Target, a HAD hydrolase-like protein from Pleomorphochaeta sp.: MKNYKLIIFDFDGTLVNSSPGIYNTANWTVKQLGLDEVEDIEQLNKFIGPPLKDCFKLTYNLDESLLDKACDLYRGKYEKSGQYEVEIFDGVENVLKQLRDKGYILAIATMKYREIVFSMLEHLDLVKYFEYIDGTNIEGTKYKAQILNEIVEHFNIDKKDSILIGDTDHDKDAAVEAKIDFLAVNYGFGYNKKTIVSKDMIGIASTPKDILSYIL

Starting binder, a 123-residue nanobody (VHH): QVQLVESGGGLVQAGGSLRLSCAASGRTFSDYTMAWFRQAPGKEREFVAAVIDDDFPYYADSVKGRFTISRDNAKNTVFLQMNSLKPEDTAVYYCAADRTSGILVYERSYKYWGQGTQVTVSS

Modelled complex:
């Protein structure tokens, strides 16, 4: 039986369905640059998880010379409206409440800009559940494995007592690099019902409630 | 080794203003999150405001728009400008610090603490 103490969550696709705001803001941004929008959901899903500049390259094949302008446009639009086109996945808040009531330390590690993550958590009334919230810096140079190591070090908790919960291979790879356990969820944007457990996962949660069966 | 010393507390009438200072010593704090917490009599210590090393300030809902946190890294000092003070702002105000770039709103997340300064807001 695992005895975790520190539970670290990714944000988009794990705690919240933020895809409407992300997709609308991304497509709006490239339209301002005179480029075509993307309607293919599989291509749009590539825009969730990686650093923002990488997202523009992956989904739109955006030219290097436009990346700084695209990021500035995206951030402004997302701050004004995109961040509010979001919902908590059904069952997530109950999971957070139960974990806090049991004494688990909850944290967030995301590649989303940390000011925006905090604003969204305030909007959703979720700040109260998390003792450590972090995202990438304004330059987009802070990586998820670095954030994971900083959180673990901050609480002085053994890595074997720490776990990341996330919905993409980017999360899994970050957990492997940080040498903490990883629980996949398949209800978000990356993993799906066809995903099989790999050696770098302790399991796959099909609903937010299933997370409790791996942690408790 | 690390010391935090608050100053600027006192008695003020409702609607008034105060400016708190927290002088930090024992090391450079430019890469620390600096925060203010407060504790009213009979209540738990609660988060007020913090500023991260890249000058990102964040606030408790109860003080947004009235309080402003700022820092002067050259002087190793953090400030809390408190405007439009209300009687419910009456508390001991504590400066806190932690070496992290994360957003921290719980008191147990902060390793360094000052002794506190009393703020009393009369009606």
């Amino acid at each position: 039986m695992k005895n975790y103490k520190l539970i670290i969550f990714d944000f988009d696709g794990t705690l919240v369905n933020s895809s409407p705001g992300i997709y609308n803001t991304a497509n709006w941004t490239v339209k301002q640059l005179g480029l075509d929008e993307v309607e293919d959901i599989e291509q749009l899903n590539k825009f969730i998880g990686p650093p923002l500049k990488d997202c523009f390259k992956l989904t739109y094949n955006l030219d290097e010379s436009l990346l700084d302008k695209a990021c500035d446009l995206y951030r402004g639009k997302y701050e004004k409206s995109g961040q509010y086109e979001v919902e908590i996945f059904d069952g997530v808040e109950n999971v957070l409440k139960q974990l806090r009531d049991k004494g688990y330390i909850l944290a967030i590690a995301t590649m989303k800009y940390r000011e925006i993550v905090f604003s969204m958590l305030e909007h959703l009334d979720l700040v109260k559940y998390f003792e450590y919230i972090d995202g990438t810096n304004i330059e987009g140079t802070k990586y998820k494995a670095q954030i994971l190591n900083e959180i673990v070090e901050h609480f002085n908790i053994d890595k074997k007592d720490s776990i990341l919960i996330g919905d993409t291979d980017h999360d899994k790879d970050a957990a492997v690099e940080a040498k903490i356990d990883f629980l996949a969820v398949n209800y978000g944007f990356g993993y799906n019902k066809k995903t099989i457990v790999s050696k770098d996962m302790i399991g796959i949660a099909s609903t937010p409630k299933d997370i409790l069966s791996y942690i408790l | 080794q690390v010391q935090l010393v608050e100053s600027g507390g006192g008695l003020v009438q409702a609607g008034g203003s105060l400016r708190l200072s927290c002088a930090a010593s024992g090391r450079t704090f430019s890469d620390y999150t600096m925060a203010w917490f407060r504790q009213a009599p009979g209540k738990e210590r609660e988060f007020v405001a913090a500023v991260i090393d890249d000058d990102f300030p964040y606030y408790a809902d109860s003080v947004k728009g009235r309080f402003t946190i700022s820092r002067d890294n050259a002087k190793n000092t953090v400030f809390l400008q408190m405007n439009s003070l209300k009687p419910e702002d009456t508390a001991v105000y504590y400066c806190a610090a932690d070496r992290t770039s994360g957003i921290l709103v719980y008191e147990r997340s902060y390793k360094y603490w000052g002794q506190g300064t009393q703020v009393t807001v009369s009606s």

The site on the target comprised helical residues, including Arg114, Glu115, Phe118, Glu122 and His154, and a neighbouring stretch from Phe130 to Asp134 that runs from a loop into a strand. The binder's CDR3 lay along this stretch, while its CDR2 met Arg114, Glu115 and Phe118. Residues are numbered sequentially along each chain, without an antibody numbering scheme. All structures and binding outcomes described here were computed, and none was measured. Each mutant was compared with the parent sequence, meaning the best design up to that point.

The first mutant carried D54G in CDR2, where the binder's Asp54 had no stable contact with the target. The substitution was predicted to be a neutral change. Gly54 made no stable contact either, and the loss of a hydrogen bond from binder Ser101 to target Asp134 had no evident cost. The starting design remained the parent sequence.

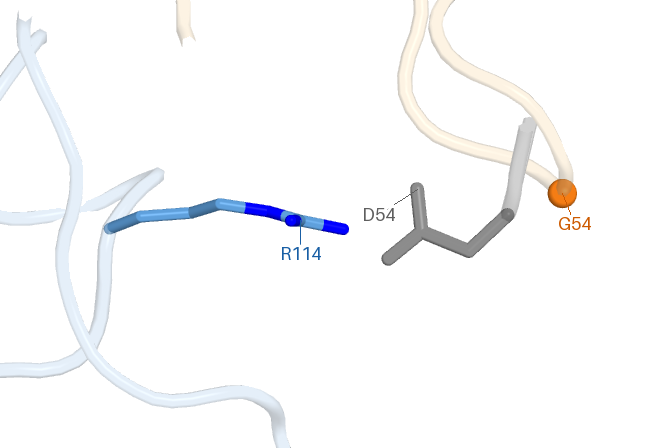
D54G near target Arg114, with the old side chain in gray, the new one in orange and target residues in blue. The close-ups each come from a single predicted structure, whose polar contacts are dashed; the description keeps to bonds found in a majority of the models.

Y106V replaced a CDR3 tyrosine that packed against target Arg100, Phe130 and Glu131 and hydrogen-bonded to Arg100 and the Lys128 backbone. Engineered into the parent sequence, it preserved predicted binding and was not carried forward. Val106 touched only Glu131, while the backbone of binder Gly102 gained a hydrogen bond to target Tyr132. The tyrosine's extensive contacts therefore seemed dispensable.

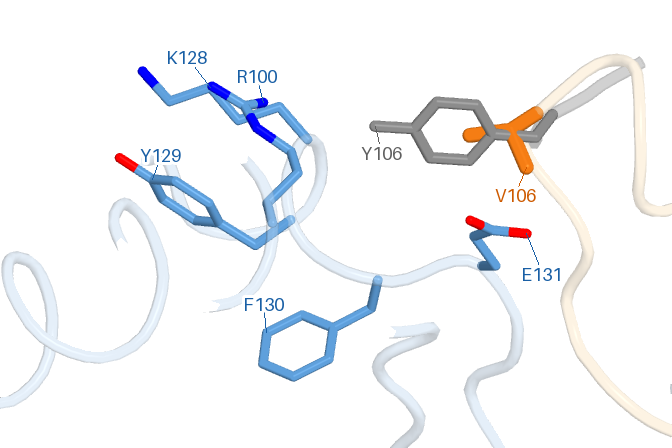
Y106V beside target Arg100, Lys128, Phe130 and Glu131.

I103R altered a CDR3 isoleucine that packed on target Phe118 and Ile133 and formed a backbone-to-backbone hydrogen bond with Ile133. Once it was introduced, the predicted interaction weakened sharply. The mutant could not be placed reliably on the target. A long cationic side chain was probably ill suited to this hydrophobic patch, especially with target Arg114 nearby.

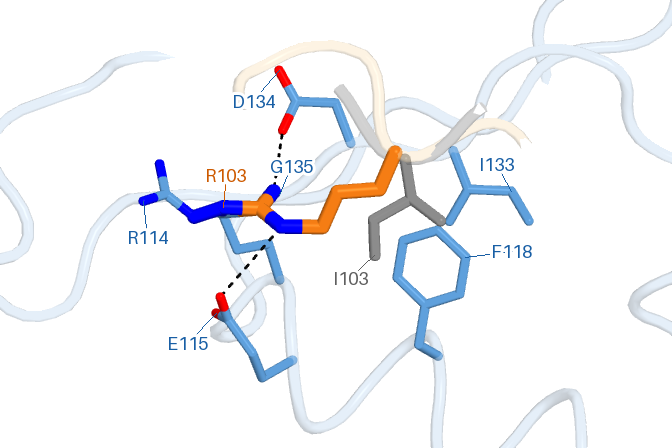
I103R among target Arg114, Phe118 and Ile133.

R108A shortened binder Arg108, which formed a salt bridge with target Glu131 and packed on target Ile105, although it also lay near the like charge of target Arg100. Of the two sequences, the parent was by far the better predicted binder. No dependable complex emerged for the mutant. The salt bridge and packing, both beyond alanine's means, apparently outweighed any repulsion.

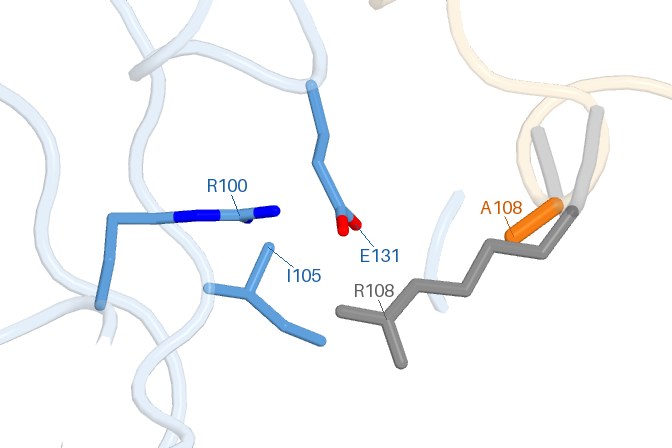
R108A, overlaid on the parent pose, with target Arg100, Ile105 and Glu131.

S109Q lengthened a CDR3 serine that hydrogen-bonded to the backbone of target Glu131 and, through its own backbone, to target His154. The mutant showed a large loss of predicted affinity, and its binding mode was uncertain. Glutamine can also form hydrogen bonds, but it may have been too long for a position so close to the target's main chain.

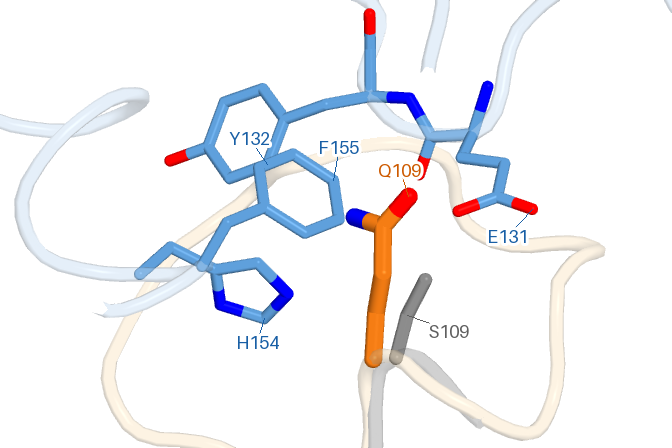
S109Q, overlaid on the parent pose, with target Glu131, Tyr132 and His154.

T100D put a carboxylate in place of binder Thr100, a hydrogen-bonding partner of target Tyr132. The result was predicted to be a much worse binder, with no well-defined position on the target. One possible cause was repulsion from the nearby target residues Glu150 and Glu153.

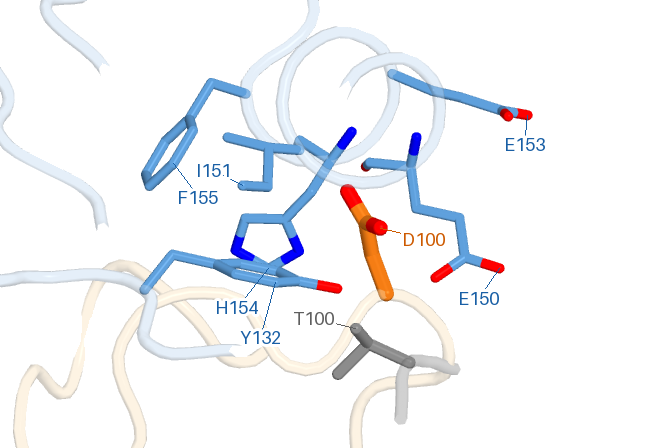
T100D, overlaid on the parent pose, with target Tyr132, Glu150, Glu153 and His154.

L104T changed the CDR3 leucine that rested against target Tyr132 and His154. In the parent background, it left modelled binding about the same and was not retained. Thr104 gave up that packing but hydrogen-bonded to the backbone of target Glu131. Binder Asp53 also gained a salt bridge with target Arg114, and the Gly102 backbone a hydrogen bond with target Tyr132. These polar contacts may have offset the lost packing.

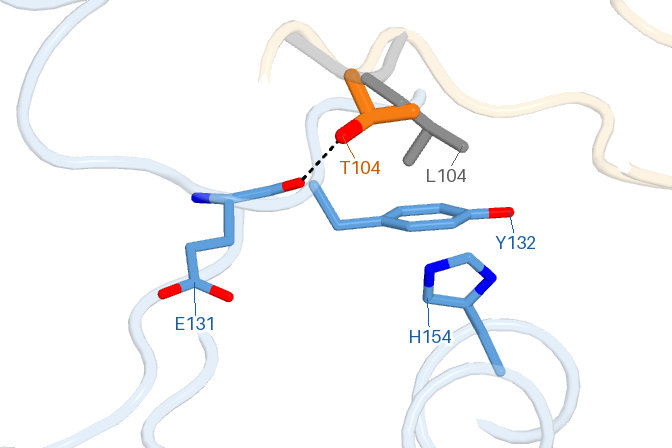
L104T with target Glu131, Tyr132 and His154.

G102A added a methyl group to binder Gly102, which only grazed target Tyr132, Ile133 and Asp134. With this substitution, the predicted interaction strengthened. Ala102 packed on Tyr132 and Asp134, although binder Ser101 lost its hydrogen bond to Asp134. The methyl probably filled a small gap against the target strand and may also have stiffened the loop. The G102A mutant became the parent sequence.

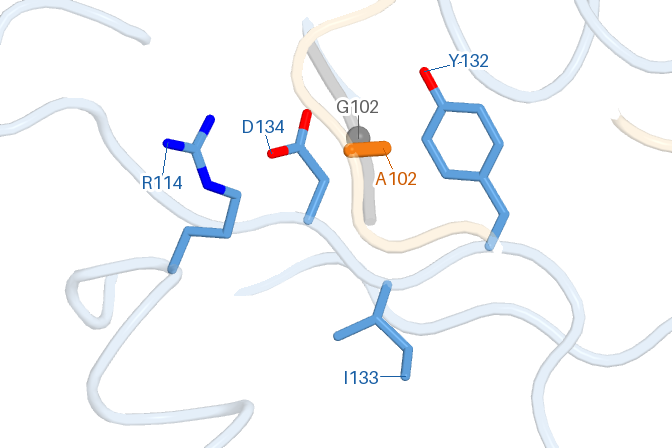
G102A with target Tyr132, Ile133 and Asp134.

I103K was made in this new parent, where binder Ile103 packed on target Arg114 as well as Phe118 and Ile133 and kept its backbone bond to Ile133. Between parent and mutant, the prediction strongly favored the parent. The lysine mutant lacked a trustworthy pose. As with arginine, the likely difficulty was placing a positive charge on a nonpolar surface beside Arg114.

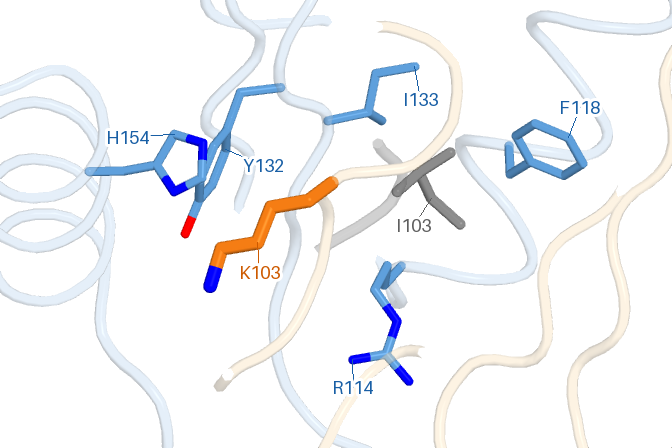
I103K, overlaid on the parent pose, with target Arg114, Phe118 and Ile133.

Y58R replaced a CDR2 tyrosine that lay against target Phe118. Predicted affinity fell steeply. Arg58 still packed on Phe118, but target Arg114 lost both its hydrogen bond to the binder's Ser101 backbone and its packing with Ile103. An aromatic ring may have suited Phe118 better than a flexible charged chain, and may have helped to seat the adjacent CDR3.

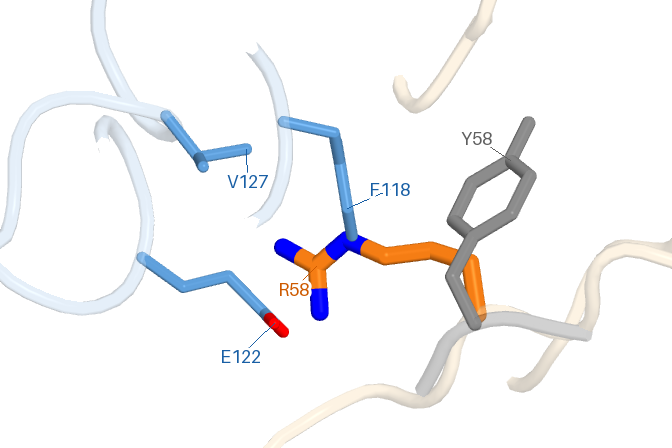
Y58R with target Phe118, Glu122 and Val127.

I103N placed a small, neutral amide at the binder position that contacted target Arg114, Phe118 and Ile133. The mutant was judged in the model to be a far poorer binder, and its placement was unresolved. Because asparagine carries no charge, the three substitutions at this position together pointed to a need for hydrophobic packing, beyond simply avoiding a cation.

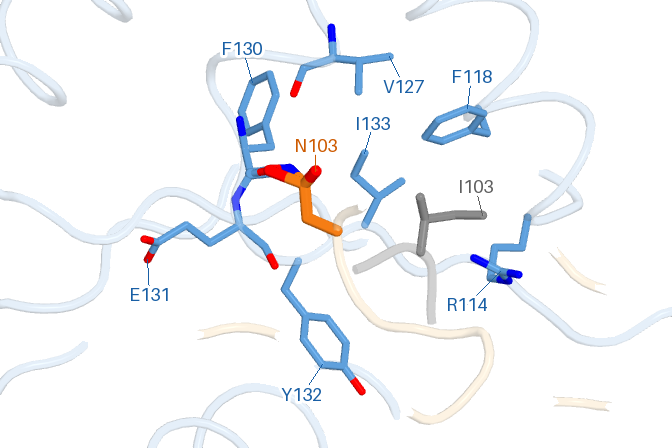
I103N with target Arg114, Phe118 and Ile133.

L104N exchanged binder Leu104, still packed on target Tyr132 and His154, for a polar residue of similar shape. Built into the parent sequence, it greatly loosened predicted binding and yielded no credible complex. Polarity alone was an inadequate explanation, since threonine had been tolerated. Asparagine may have lacked threonine's partly nonpolar surface or its hydrogen-bond geometry, although the two were tested in different parents.

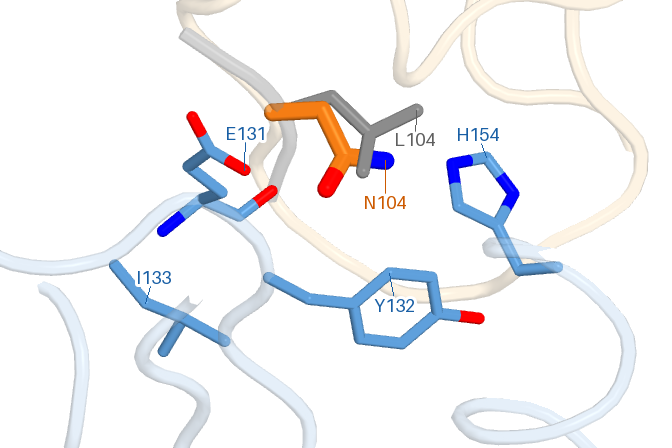
L104N with target Glu131, Tyr132 and His154.

D98F introduced an aromatic ring at binder Asp98, which in this parent made only marginal contact with target His154. Once it was present, the computed interaction weakened. Phe98 did pack on His154, but the backbone hydrogen bond from binder Ser109 to that histidine disappeared, as did the packing of binder Ile103 on target Arg114. The ring seemed to gain its contact by disturbing the fit of CDR3.

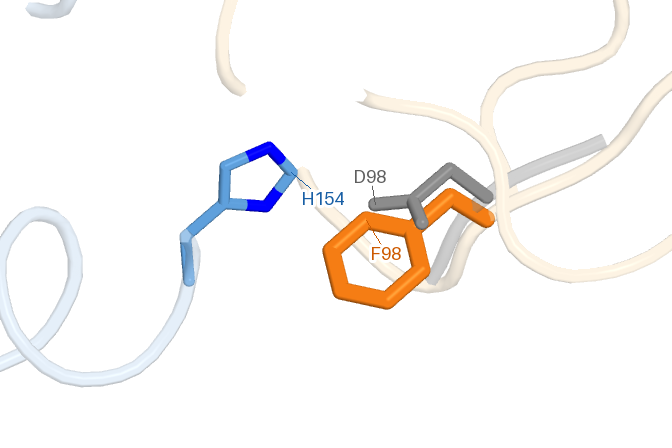
D98F beside target His154.

F56V reduced the CDR2 phenylalanine that packed on target Glu115 and Phe118. Of the pair, the parent was expected to bind much more tightly. Val56 reached Glu115 but not Phe118, and binder Ile103 no longer packed on target Arg114. Valine was probably too small to span this face of the helix.

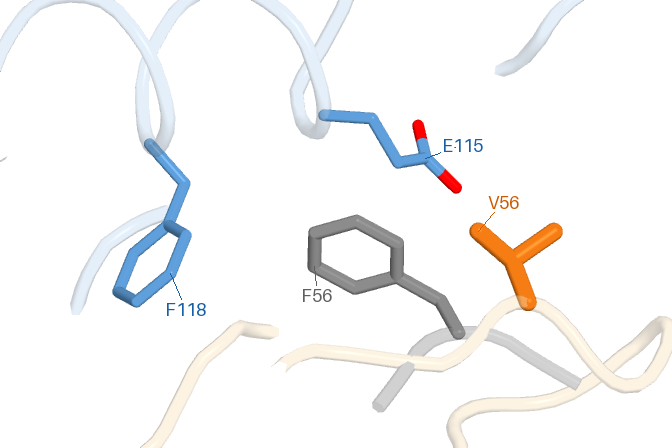
F56V with target Glu115 and Phe118.

F56L put a larger aliphatic residue at the same binder position, in place of the ring contacting target Glu115 and Phe118. This mutant also incurred a large predicted loss of affinity. Leu56 packed only on Glu115, and Ile103 again lost contact with target Arg114, despite a new hydrogen bond from binder Ser101 to that arginine. Both results suggested that hydrophobicity was insufficient without the reach or flat shape of the ring.

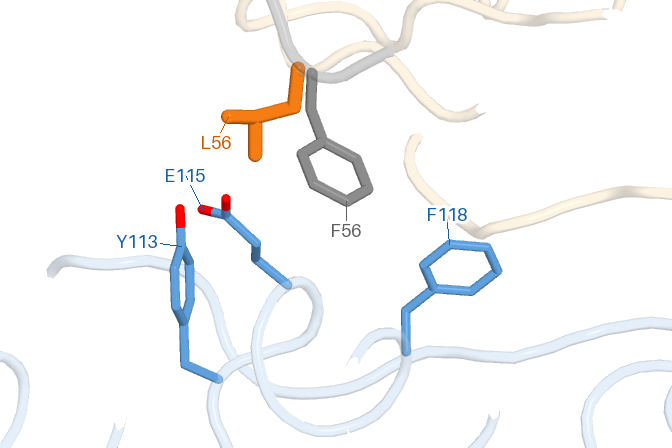
F56L with target Tyr113, Glu115 and Phe118.

S109Q was tested again, now alongside Ala102, with binder Ser109 still hydrogen-bonded to target His154 and the Glu131 backbone. The substitution was again predicted to be strongly detrimental, and the complex remained ill defined. Agreement between the two backgrounds supported the inference that this position had little room for a longer side chain.

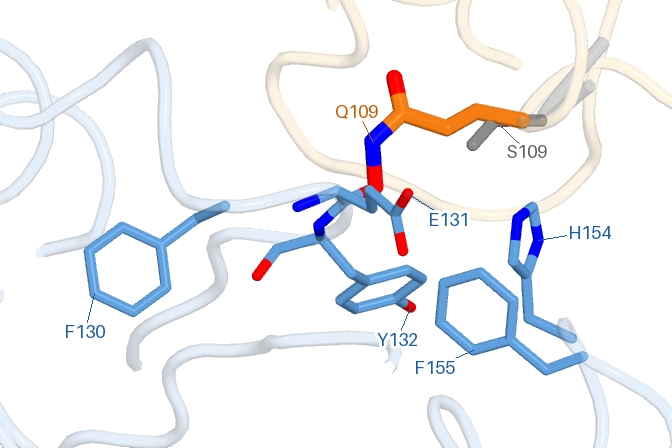
S109Q in the Ala102 background, overlaid on the parent pose, with target Glu131, Tyr132 and His154.

A102R enlarged binder Ala102, whose methyl group sat against target Tyr132 and Asp134. Introduced into the parent sequence, it severely reduced modelled binding, and no convincing orientation was found. Although target Asp134 and Glu150 offered possible charge partners, a gap that suited a methyl was probably too small for arginine, and target Arg114 and Lys142 may have repelled it.

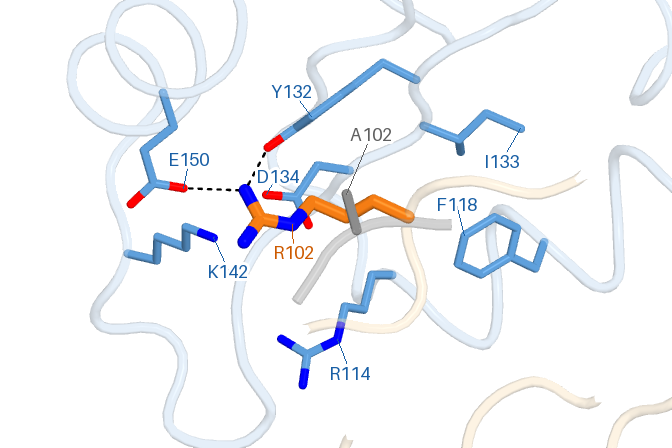
A102R with target Arg114, Tyr132, Asp134, Lys142 and Glu150.

Y106G removed the side chain of binder Tyr106, which in this parent packed on target Arg100, Lys128, Phe130 and Glu131 and hydrogen-bonded to Arg100 and the Lys128 backbone. Once it was made, the predicted interaction strengthened, and the mutant was carried forward. Gly106 only brushed Phe130 and Glu131. Elsewhere, binder Thr100 traded its hydrogen bond to target Tyr132 for packing on that ring and a hydrogen bond to His154, and binder Ser101 gained a hydrogen bond to target Arg114. Valine had been neutral here in the earlier parent, so glycine's backbone freedom, more than removal of the ring alone, may have let CDR3 settle.

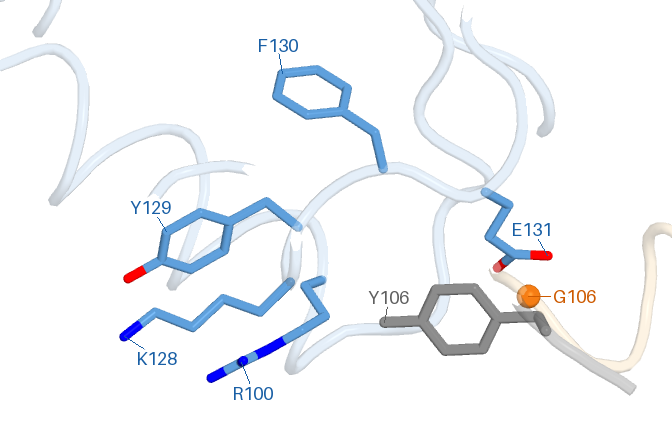
Y106G with target Arg100, Lys128, Phe130 and Glu131.

The best design overall combined G102A and Y106G. It had a confidently modelled interface and was predicted to bind far better than the starting nanobody.

Final binder: QVQLVESGGGLVQAGGSLRLSCAASGRTFSDYTMAWFRQAPGKEREFVAAVIDDDFPYYADSVKGRFTISRDNAKNTVFLQMNSLKPEDTAVYYCAADRTSAILVGERSYKYWGQGTQVTVSS

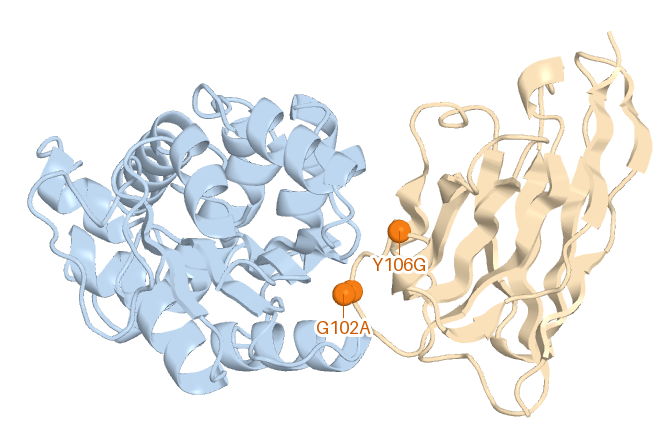
The final complex, with the target in pale blue, the binder in pale orange and the side chains that differ from the start as orange spheres.

Taken together, the predictions favored a CDR3 fitted closely along target residues Glu131 to Asp134, with backbone hydrogen bonds from binder Ile103 to Ile133 and from binder Val105 to Glu131. They favored hydrophobic Ile103 against target Phe118 and Ile133, Arg108 for the salt bridge to target Glu131, small Ser109 beside the Glu131 backbone, and uncharged Thr100 against target Tyr132 and His154. Alanine was preferred at binder position 102 and glycine at 106, while position 104 accepted leucine or threonine. In CDR2, the aromatic Phe56 and Tyr58 were favored against the target's Glu115 and Phe118 helix, whereas position 54 appeared unimportant.

The changes to avoid, according to the models, were charged or polar residues at binder position 103, long side chains at 102 and 109, aspartate at 100, asparagine at 104, phenylalanine at 98, and removal of Arg108 or either CDR2 ring. Additional local contacts were a poor guide to predicted affinity, which seemed to depend more on how well the whole CDR3 loop sat against the target.